Substitutions in a nanobody modelled against a bacterial DNA-binding domain-containing protein

The nanobody covered a patch of β-strands and adjoining loops on its target, a DNA-binding domain-containing protein from the Bacteroidota/Chlorobiota group. This surface mixed aromatic and small hydrophobic side chains with polar and charged ones. All structures and binding outcomes described here were computed, not measured.

Target sequence: MLYYRLYNNPFTTDDPDDRLARPVDVTMNTRKDLIEDITAPGSILKPTETNAVIDNYWKRIILYLREGEGYTDEYIRTRFGISGIFTSEDDQFEPGRHEILIKLVPKSTVTEIAGDIPVRKLTGGGVTPEIDEVNDWASGTIDEVLTPGDVLEITGSNLKIYDNIEDEGVFFVPQSGDDKTEAPQIHTNEPTTLALRIPEELSPGTYRLEVRNTPRNGNQLRSTIFTPRLIVQ

Starting nanobody sequence: EVQLVESGGGLVQPGGSLTLSCAASGFTLSTYMMAWYRQAPGKKRELVAYIFPDGSAGYMKSVKGRFTISRDNAKNSVYLQMNSLRAEDTAVYYCAARSRETRRAYWGQGTLVTVSS

A model of the two together, with the target as the first chain:
């Protein structure tokens, strides 16, 4: 089952109902899972030998690529690309200005199965970030204090900052002032956790914390303000 | 038992350099944020520099460009390279370790840095 969510189409300005889809929550099988399936009861193949063949298959393909040679079979082919600008016919490949790209490209034996994949839409696209807890590392307090220049840890859900648009970030909203102050540096940036530096210049007073982000592959800005008041001394 | 032990402090002239070291024992620092704090007499302790497990680092504005924090997980140690030292850098420097799972930091005993002619 391939799960997906909808998001707004950033390329159409004349159709507000237009949507694009993104796969979500894709189950990833590992080599261990693959070997267990290949060597399941009733198979004549043994796990150790199966792993050795698979491992050597990839190692040998990498050796071909290191020599600038490709590989192809019924399922995949390798492809080289070169990126970077050549400024004239007399220009030559230069590391740093140009880059060799390596691609694994599926053949039709793989791509033709796409029509058989069962799909299911997940509703709730555009879910706002949620802040559960704010930990000021300098004071050791929860949901109480902000210490300028030290580390703040935020836990919750849907917190990750994807930087799809410029207004994303973590903001300190003063109770008495109009101007927000953005966190200058984010060191941990995960769906359930942010760790960041509190601005050194934050004036004494009462603040609320705001997280503003987008969906992973969207441009719809969403935000939340943490209800507890936070004190800068 | 968990310990953080600082070394490398001392007396240095303005414009000089020092390297502070912090060796951890009783735990593996590889999953911790490591930090250097300093406290001058009569002043509050302040975060000077910090480094996350992935190498992401930050500095207070007055030391940025002069100080460099680094970690060596194989030696279970963290370092602070201090260059272009000024009189206002005089303080006791403390090594600290913190993780998400703990609400308290581990602290060293501190090492004195004095910048004077």
């Amino acid at each position: 089952m391939l799960y997906y969510r909808l998001y707004n189409n950033p390329f159409t300005t004349d159709d507000p109902d237009d949507r694009l889809a993104r796969p979500v929550d894709v189950t990833m099988n590992t080599r261990k899972d693959l070997i267990e399936d290949i060597t399941a009861p009733g198979s004549i193949l043994k796990p150790t030998e199966t792993n050795a063949v698979i491992d050597n298959y990839w190692k040998r393909i990498i050796l071909y690529l290191r020599e600038g040679e490709g590989y192809t079979d019924e399922y995949i082919r390798t492809r080289f690309g070169i990126s970077g600008i050549f400024t004239s016919e007399d220009d030559q490949f230069e590391p740093g200005r140009h880059e060799i790209l390596i691609k694994l490209v599926p053949k039709s034996t793989v791509t033709e199965i796409a029509g058989d994949i069962p799909v299911r839409k997940l509703t709730g696209g555009g879910v706002t970030p949620e802040i559960d807890e704010v930990n000021d590392w300098a004071s050791g307090t929860i949901d109480e204090v902000l210490t300028p220049g030290d580390v703040l840890e935020i836990t919750g859900s849907n917190l990750k900052i994807y930087d799809n648009i410029e207004d994303e970030g973590v903001f300190f909203v003063p109770q008495s002032g109009d101007d927000k102050t953005e966190a200058p540096q984010i060191h941990t940036n995960e769906p359930t956790t942010l760790a960041l530096r509190i601005p050194e210049e934050l004036s004494p007073g009462t603040y609320r914390l705001e997280v503003r982000n987008t969906p992973r592959n969207g441009n719809q800005l969403r935000s939340t303000i943490f209800t507890p008041r936070l004190i800068v001394q | 038992e968990v310990q953080l032990v600082e070394s490398g402090g001392g007396l240095v002239q303005p414009g000089g350099s020092l390297t502070l070291s912090c060796a951890a024992s009783g735990f593996t620092l590889s999953t911790y944020m490591m930090a250097w704090y300093r406290q001058a007499p009569g002043k509050k302790r302040e975060l000077v520099a910090y480094i996350f497990p992935d190498g992401s680092a930050g500095y207070m504005k007055s030391v940025k460009g002069r100080f460099t924090i680094s970690r060596d997980n194989a030696k279970n140690s963290v370092y602070l390279q201090m260059n272009s030292l000024r009189a206002e850098d005089t303080a006791v420097y403390y090594c600290a370790a913190r993780s998400r799972e703990t609400r308290r930091a581990y602290w060293g005993q501190g090492t004195l840095v004095t910048v004077s002619s």

Residues were numbered sequentially along each chain, not by an antibody scheme. In the starting model, the nanobody's CDR2 loop lay against target V151, Q185, H187, A195 and R197. CDR1 and CDR3 both reached target W137, while the framework met target D150, E200 and E201. Each round was built on the best design so far and compared with it.

Round 1 combined S56G/Y59T in CDR2, where S56 had hydrogen-bonded to target H187 and Y59 had made a backbone hydrogen bond with target R197. The variant ranked lower. It could not be placed reliably on the target, and the effects of the two substitutions could not be separated.

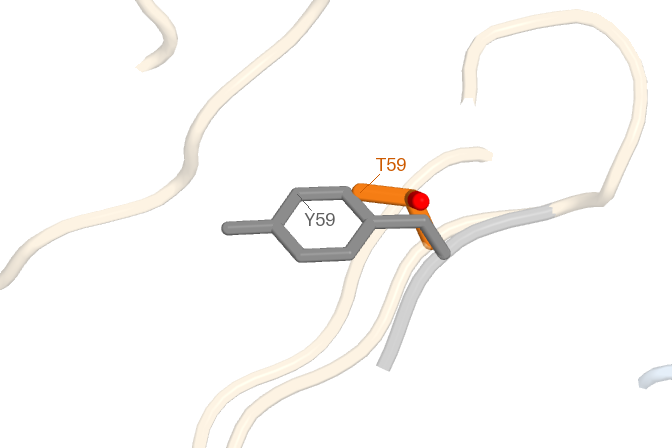
Y59T laid onto the earlier pose, with the old side chain gray and the new one orange; target residues, blue in the close-ups, were too distant to draw here. Dashes in these pictures mark polar contacts in a single prediction; the discussion ignores those that don't recur across predictions.

Round 2 tested R98L in CDR3. The arginine had rested against target W137 and hydrogen-bonded to its backbone. Predicted binding was weaker, and no dependable pose emerged. Leucine's side chain cannot donate a hydrogen bond, which may explain the loss.

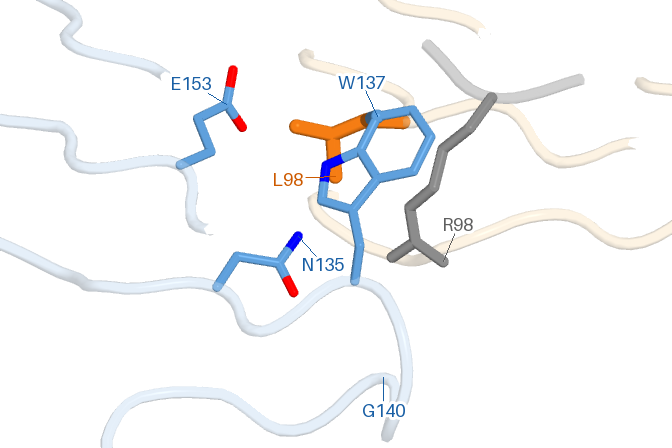
R98L with target N135, W137, G140 and E153.

Round 3 introduced F52H in CDR2, replacing a ring that lay against target H187 and A195. The calculation disfavored it and left the binding mode uncertain. A smaller, more polar ring probably suited this partly hydrophobic spot less well.

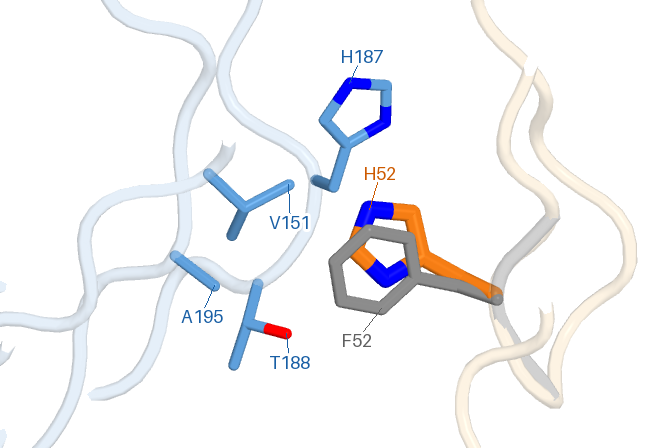
F52H laid onto the earlier pose, with target V151, H187, T188 and A195.

Round 4 changed the same phenylalanine beside target H187 and A195, this time as F52Y. The variant was predicted to bind more weakly and had no well-defined pose. Tyrosine adds only a hydroxyl, so the site may have lacked room or a partner for that polar group.

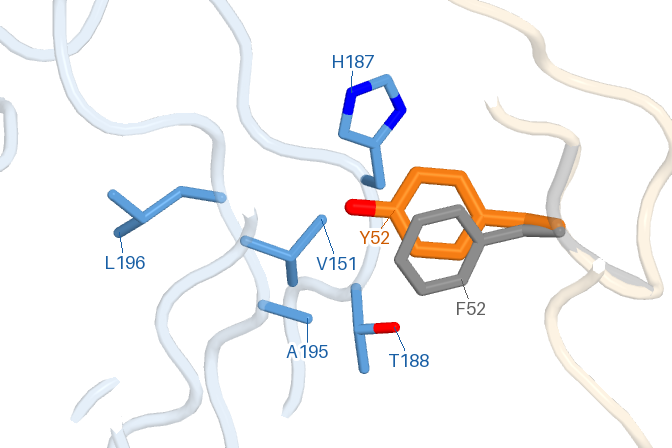
F52Y laid onto the earlier pose, with target V151, H187, T188, A195 and L196.

Round 5 made A57I at a CDR2 position joined to target Q185 by a backbone hydrogen bond. Predicted binding was far stronger, and the substitution was carried forward. I57 kept that bond and added no contact, while nanobody Y50 lost its contact with target V151. The contacts did not explain the gain, although a β-branched residue might have steadied the local backbone in an extended shape.

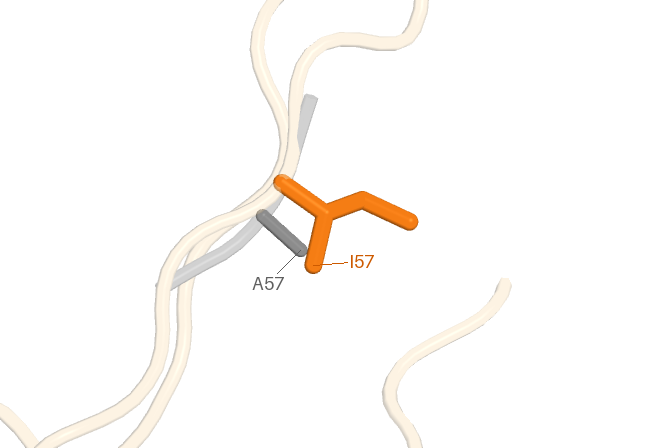
A57I, with no target residue near enough to draw.

Round 6 tested Y50M in CDR2, where tyrosine had hydrogen-bonded to target H187 and leaned on both H187 and R197. The variant ranked about the same and was not kept. M50 touched target V151, H187 and R197. Elsewhere, nanobody L47 gained packing against R197, and S56 gained a hydrogen bond to target Q185. These additions may have offset the lost tyrosine bond.

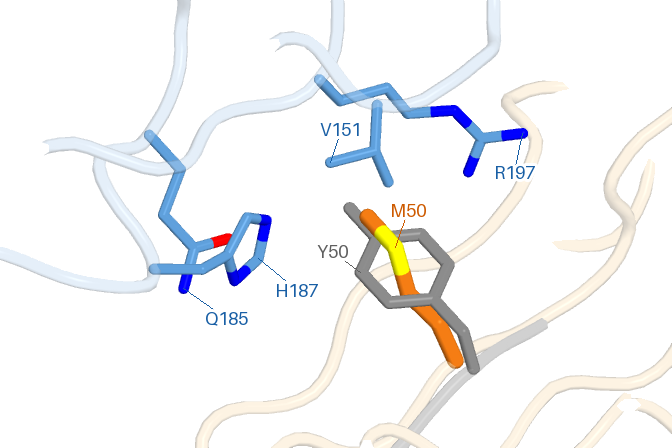
Y50M with target V151, Q185, H187 and R197.

Round 7 introduced S56A, removing the hydroxyl from a serine that touched and hydrogen-bonded to target H187. By the model, this variant was much less likely to bind. Its placement was unreliable, suggesting that the small polar contact mattered greatly.

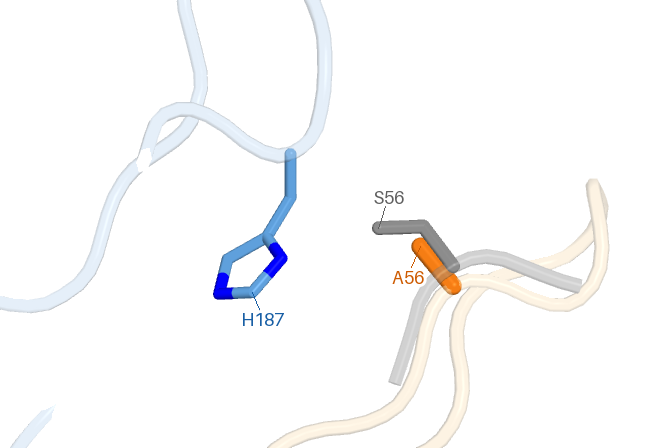
S56A with target H187.

Round 8 paired M33I/Y59Q. M33 in CDR1 had rested on target W137, and Y59 had formed its backbone bond with target R197. The pair was strongly disfavored by the calculation and gave no trustworthy complex. Branching at position 33, loss of the ring at position 59, or both could have been responsible.

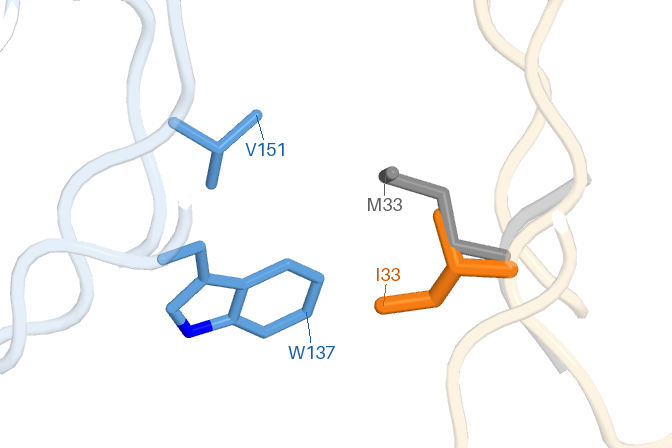
M33I laid onto the earlier pose, with target W137 and V151.

Round 9 applied R98S to the arginine that lay along target W137 and bonded to its backbone. The variant ranked far lower, with no settled pose. Together with the leucine result, this suggested that the position needed both arginine's reach and its hydrogen-bond donors.

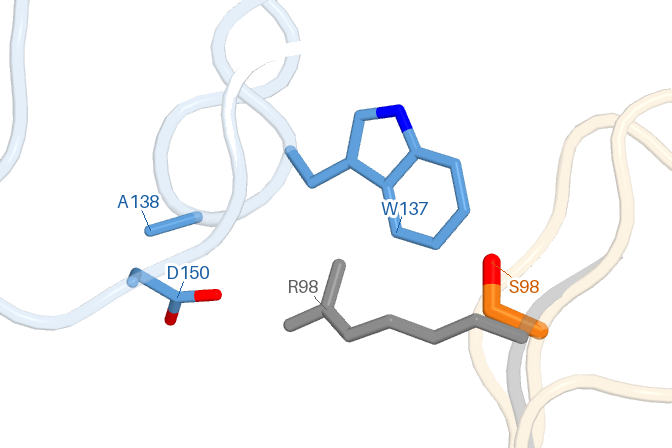
R98S laid onto the earlier pose, with target W137, A138 and D150.

Round 10 combined M33L/I57T, changing the methionine against target W137 and the isoleucine backbone-bonded to target Q185. Predicted binding was weaker. L33 touched target W137 and V151, and T57 kept the backbone bond, so the contacts offered no clear explanation and neither substitution could be singled out.

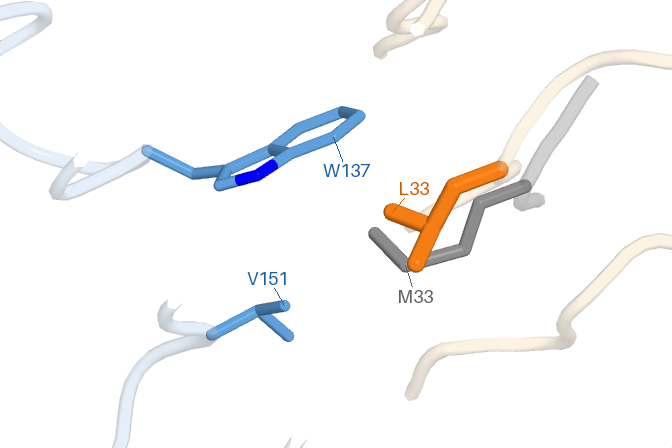
M33L with target W137 and V151.

Round 11 repeated F52H, now in the I57 background, where F52 contacted target W137, V151, H187 and A195. The variant was predicted to bind much more weakly and again lacked a reliable pose. This supported the inference that a nonpolar ring fitted best among these residues.

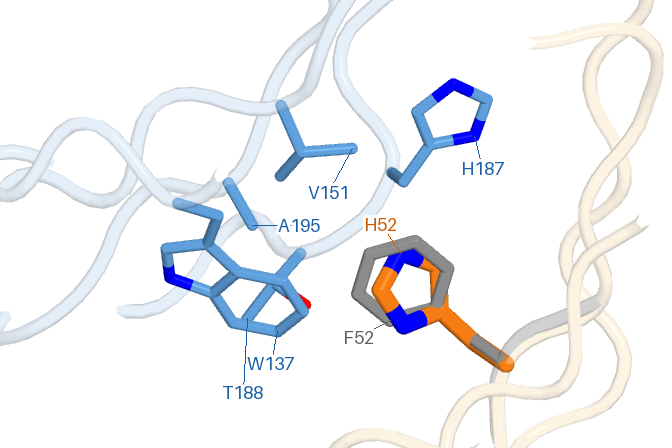
F52H laid onto the earlier pose, with target W137, V151, H187, T188 and A195.

Round 12 tested Y59D alone, at the position backbone-bonded to target R197. It ranked far lower. D59 preserved that bond, but nanobody L47 lost its own backbone bond to R197. The tyrosine ring may have supported the neighboring framework, an idea consistent with both earlier pairs that removed it.

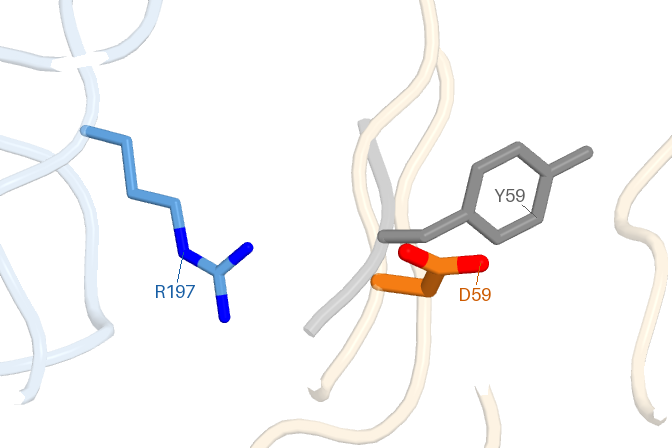
Y59D with target R197.

Round 13 combined D54G/R103G. D54 in CDR2 had only grazed target H187, whereas R103 in CDR3 had formed a salt bridge with target E133 and rested against I142. The calculation favored the pair, and both were carried forward. Neither glycine held a persistent target contact, while nanobody M33 regained contact with target V151. Removing a charge or freeing a loop may have improved the fit, but neither substitution could be credited alone.

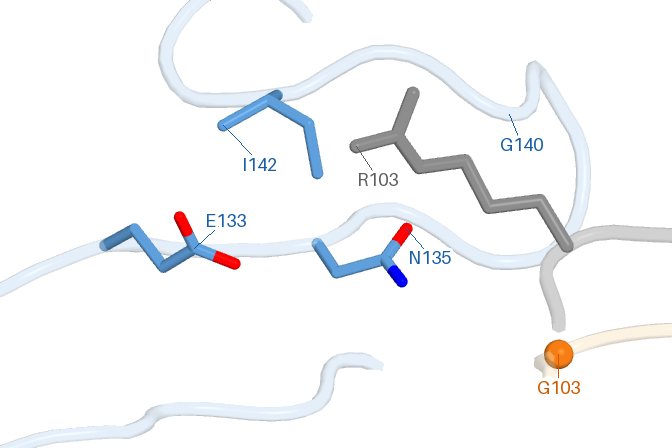
R103G with target E133, N135, G140 and I142.

Round 14 introduced G54N, replacing a glycine that had no lasting contact with the target. The variant was predicted to bind more tightly and became the best design so far. N54 hydrogen-bonded to the backbone of target H187, so the neutral amide probably gave CDR2 an additional anchor.

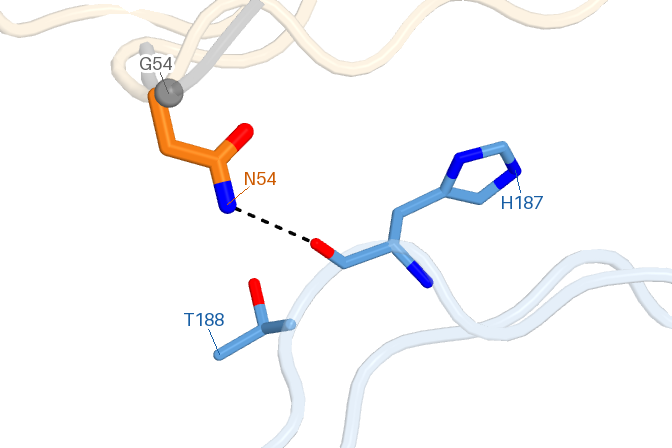
G54N with target H187 and T188.

Round 15 made S56T at the serine that touched and hydrogen-bonded to target H187. Predicted binding was far weaker, and the complex was poorly defined. Threonine retains a hydroxyl, but its extra methyl may have crowded the site or turned that hydroxyl away.

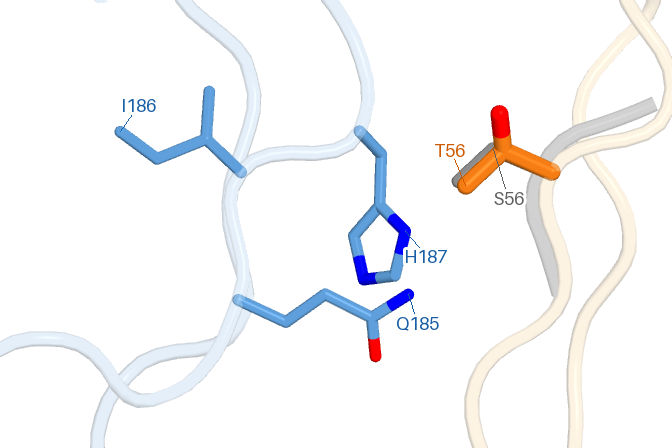
S56T laid onto the earlier pose, with target Q185, I186 and H187.

Round 16 retested S56A, now with N54 present and the serine still bonded to target H187. The calculation strongly disfavored it and produced no convincing pose. The added bond from N54 apparently could not stand in for the serine's.

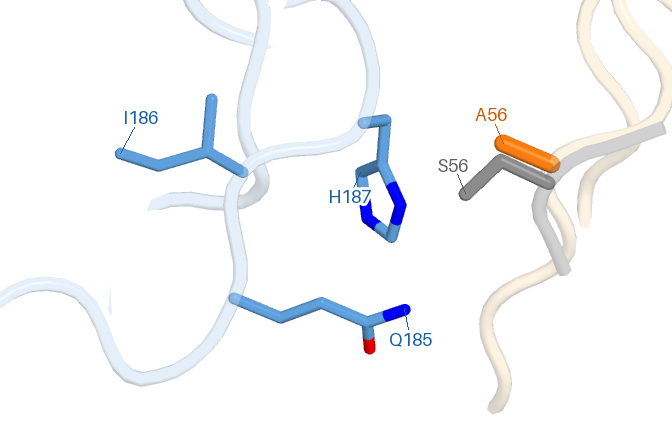
S56A with target Q185, I186 and H187.

The best design overall came from round 14. It differed from the starting nanobody by D54N/A57I/R103G, ranked far higher, and had a confidently predicted interface.

Final nanobody sequence: EVQLVESGGGLVQPGGSLTLSCAASGFTLSTYMMAWYRQAPGKKRELVAYIFPNGSIGYMKSVKGRFTISRDNAKNSVYLQMNSLRAEDTAVYYCAARSRETGRAYWGQGTLVTVSS

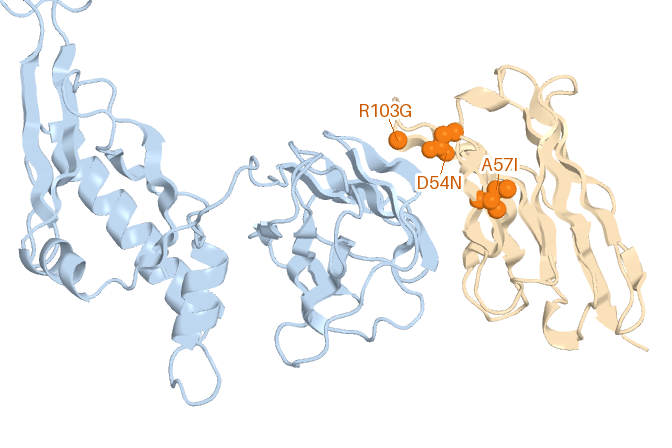
The whole final complex, with the target pale blue, the nanobody pale orange and the side chains that differ from the start as orange spheres.

Taken together, the predictions favored a binder whose CDR2 fitted closely around target H187, with a nonpolar ring at F52, a neutral amide at N54 and a small, unbranched hydroxyl side chain at S56. They preferred isoleucine to alanine at position 57 and retained tyrosine at 59, although these residues met target Q185 and R197 through backbone bonds. Target W137 was best served by the long, hydrogen-bonding R98, alongside the hydrophobic M33, which was never varied alone. Nanobody Y37, L47, K61 and R100 contacted acidic target residues but went untested. Position 50 accepted tyrosine or methionine, and the R103 salt bridge was dispensable, at least when removed together with D54G. The calculations argued against histidine or tyrosine at 52, alanine or threonine at 56, aspartate at 59, and leucine or serine at 98.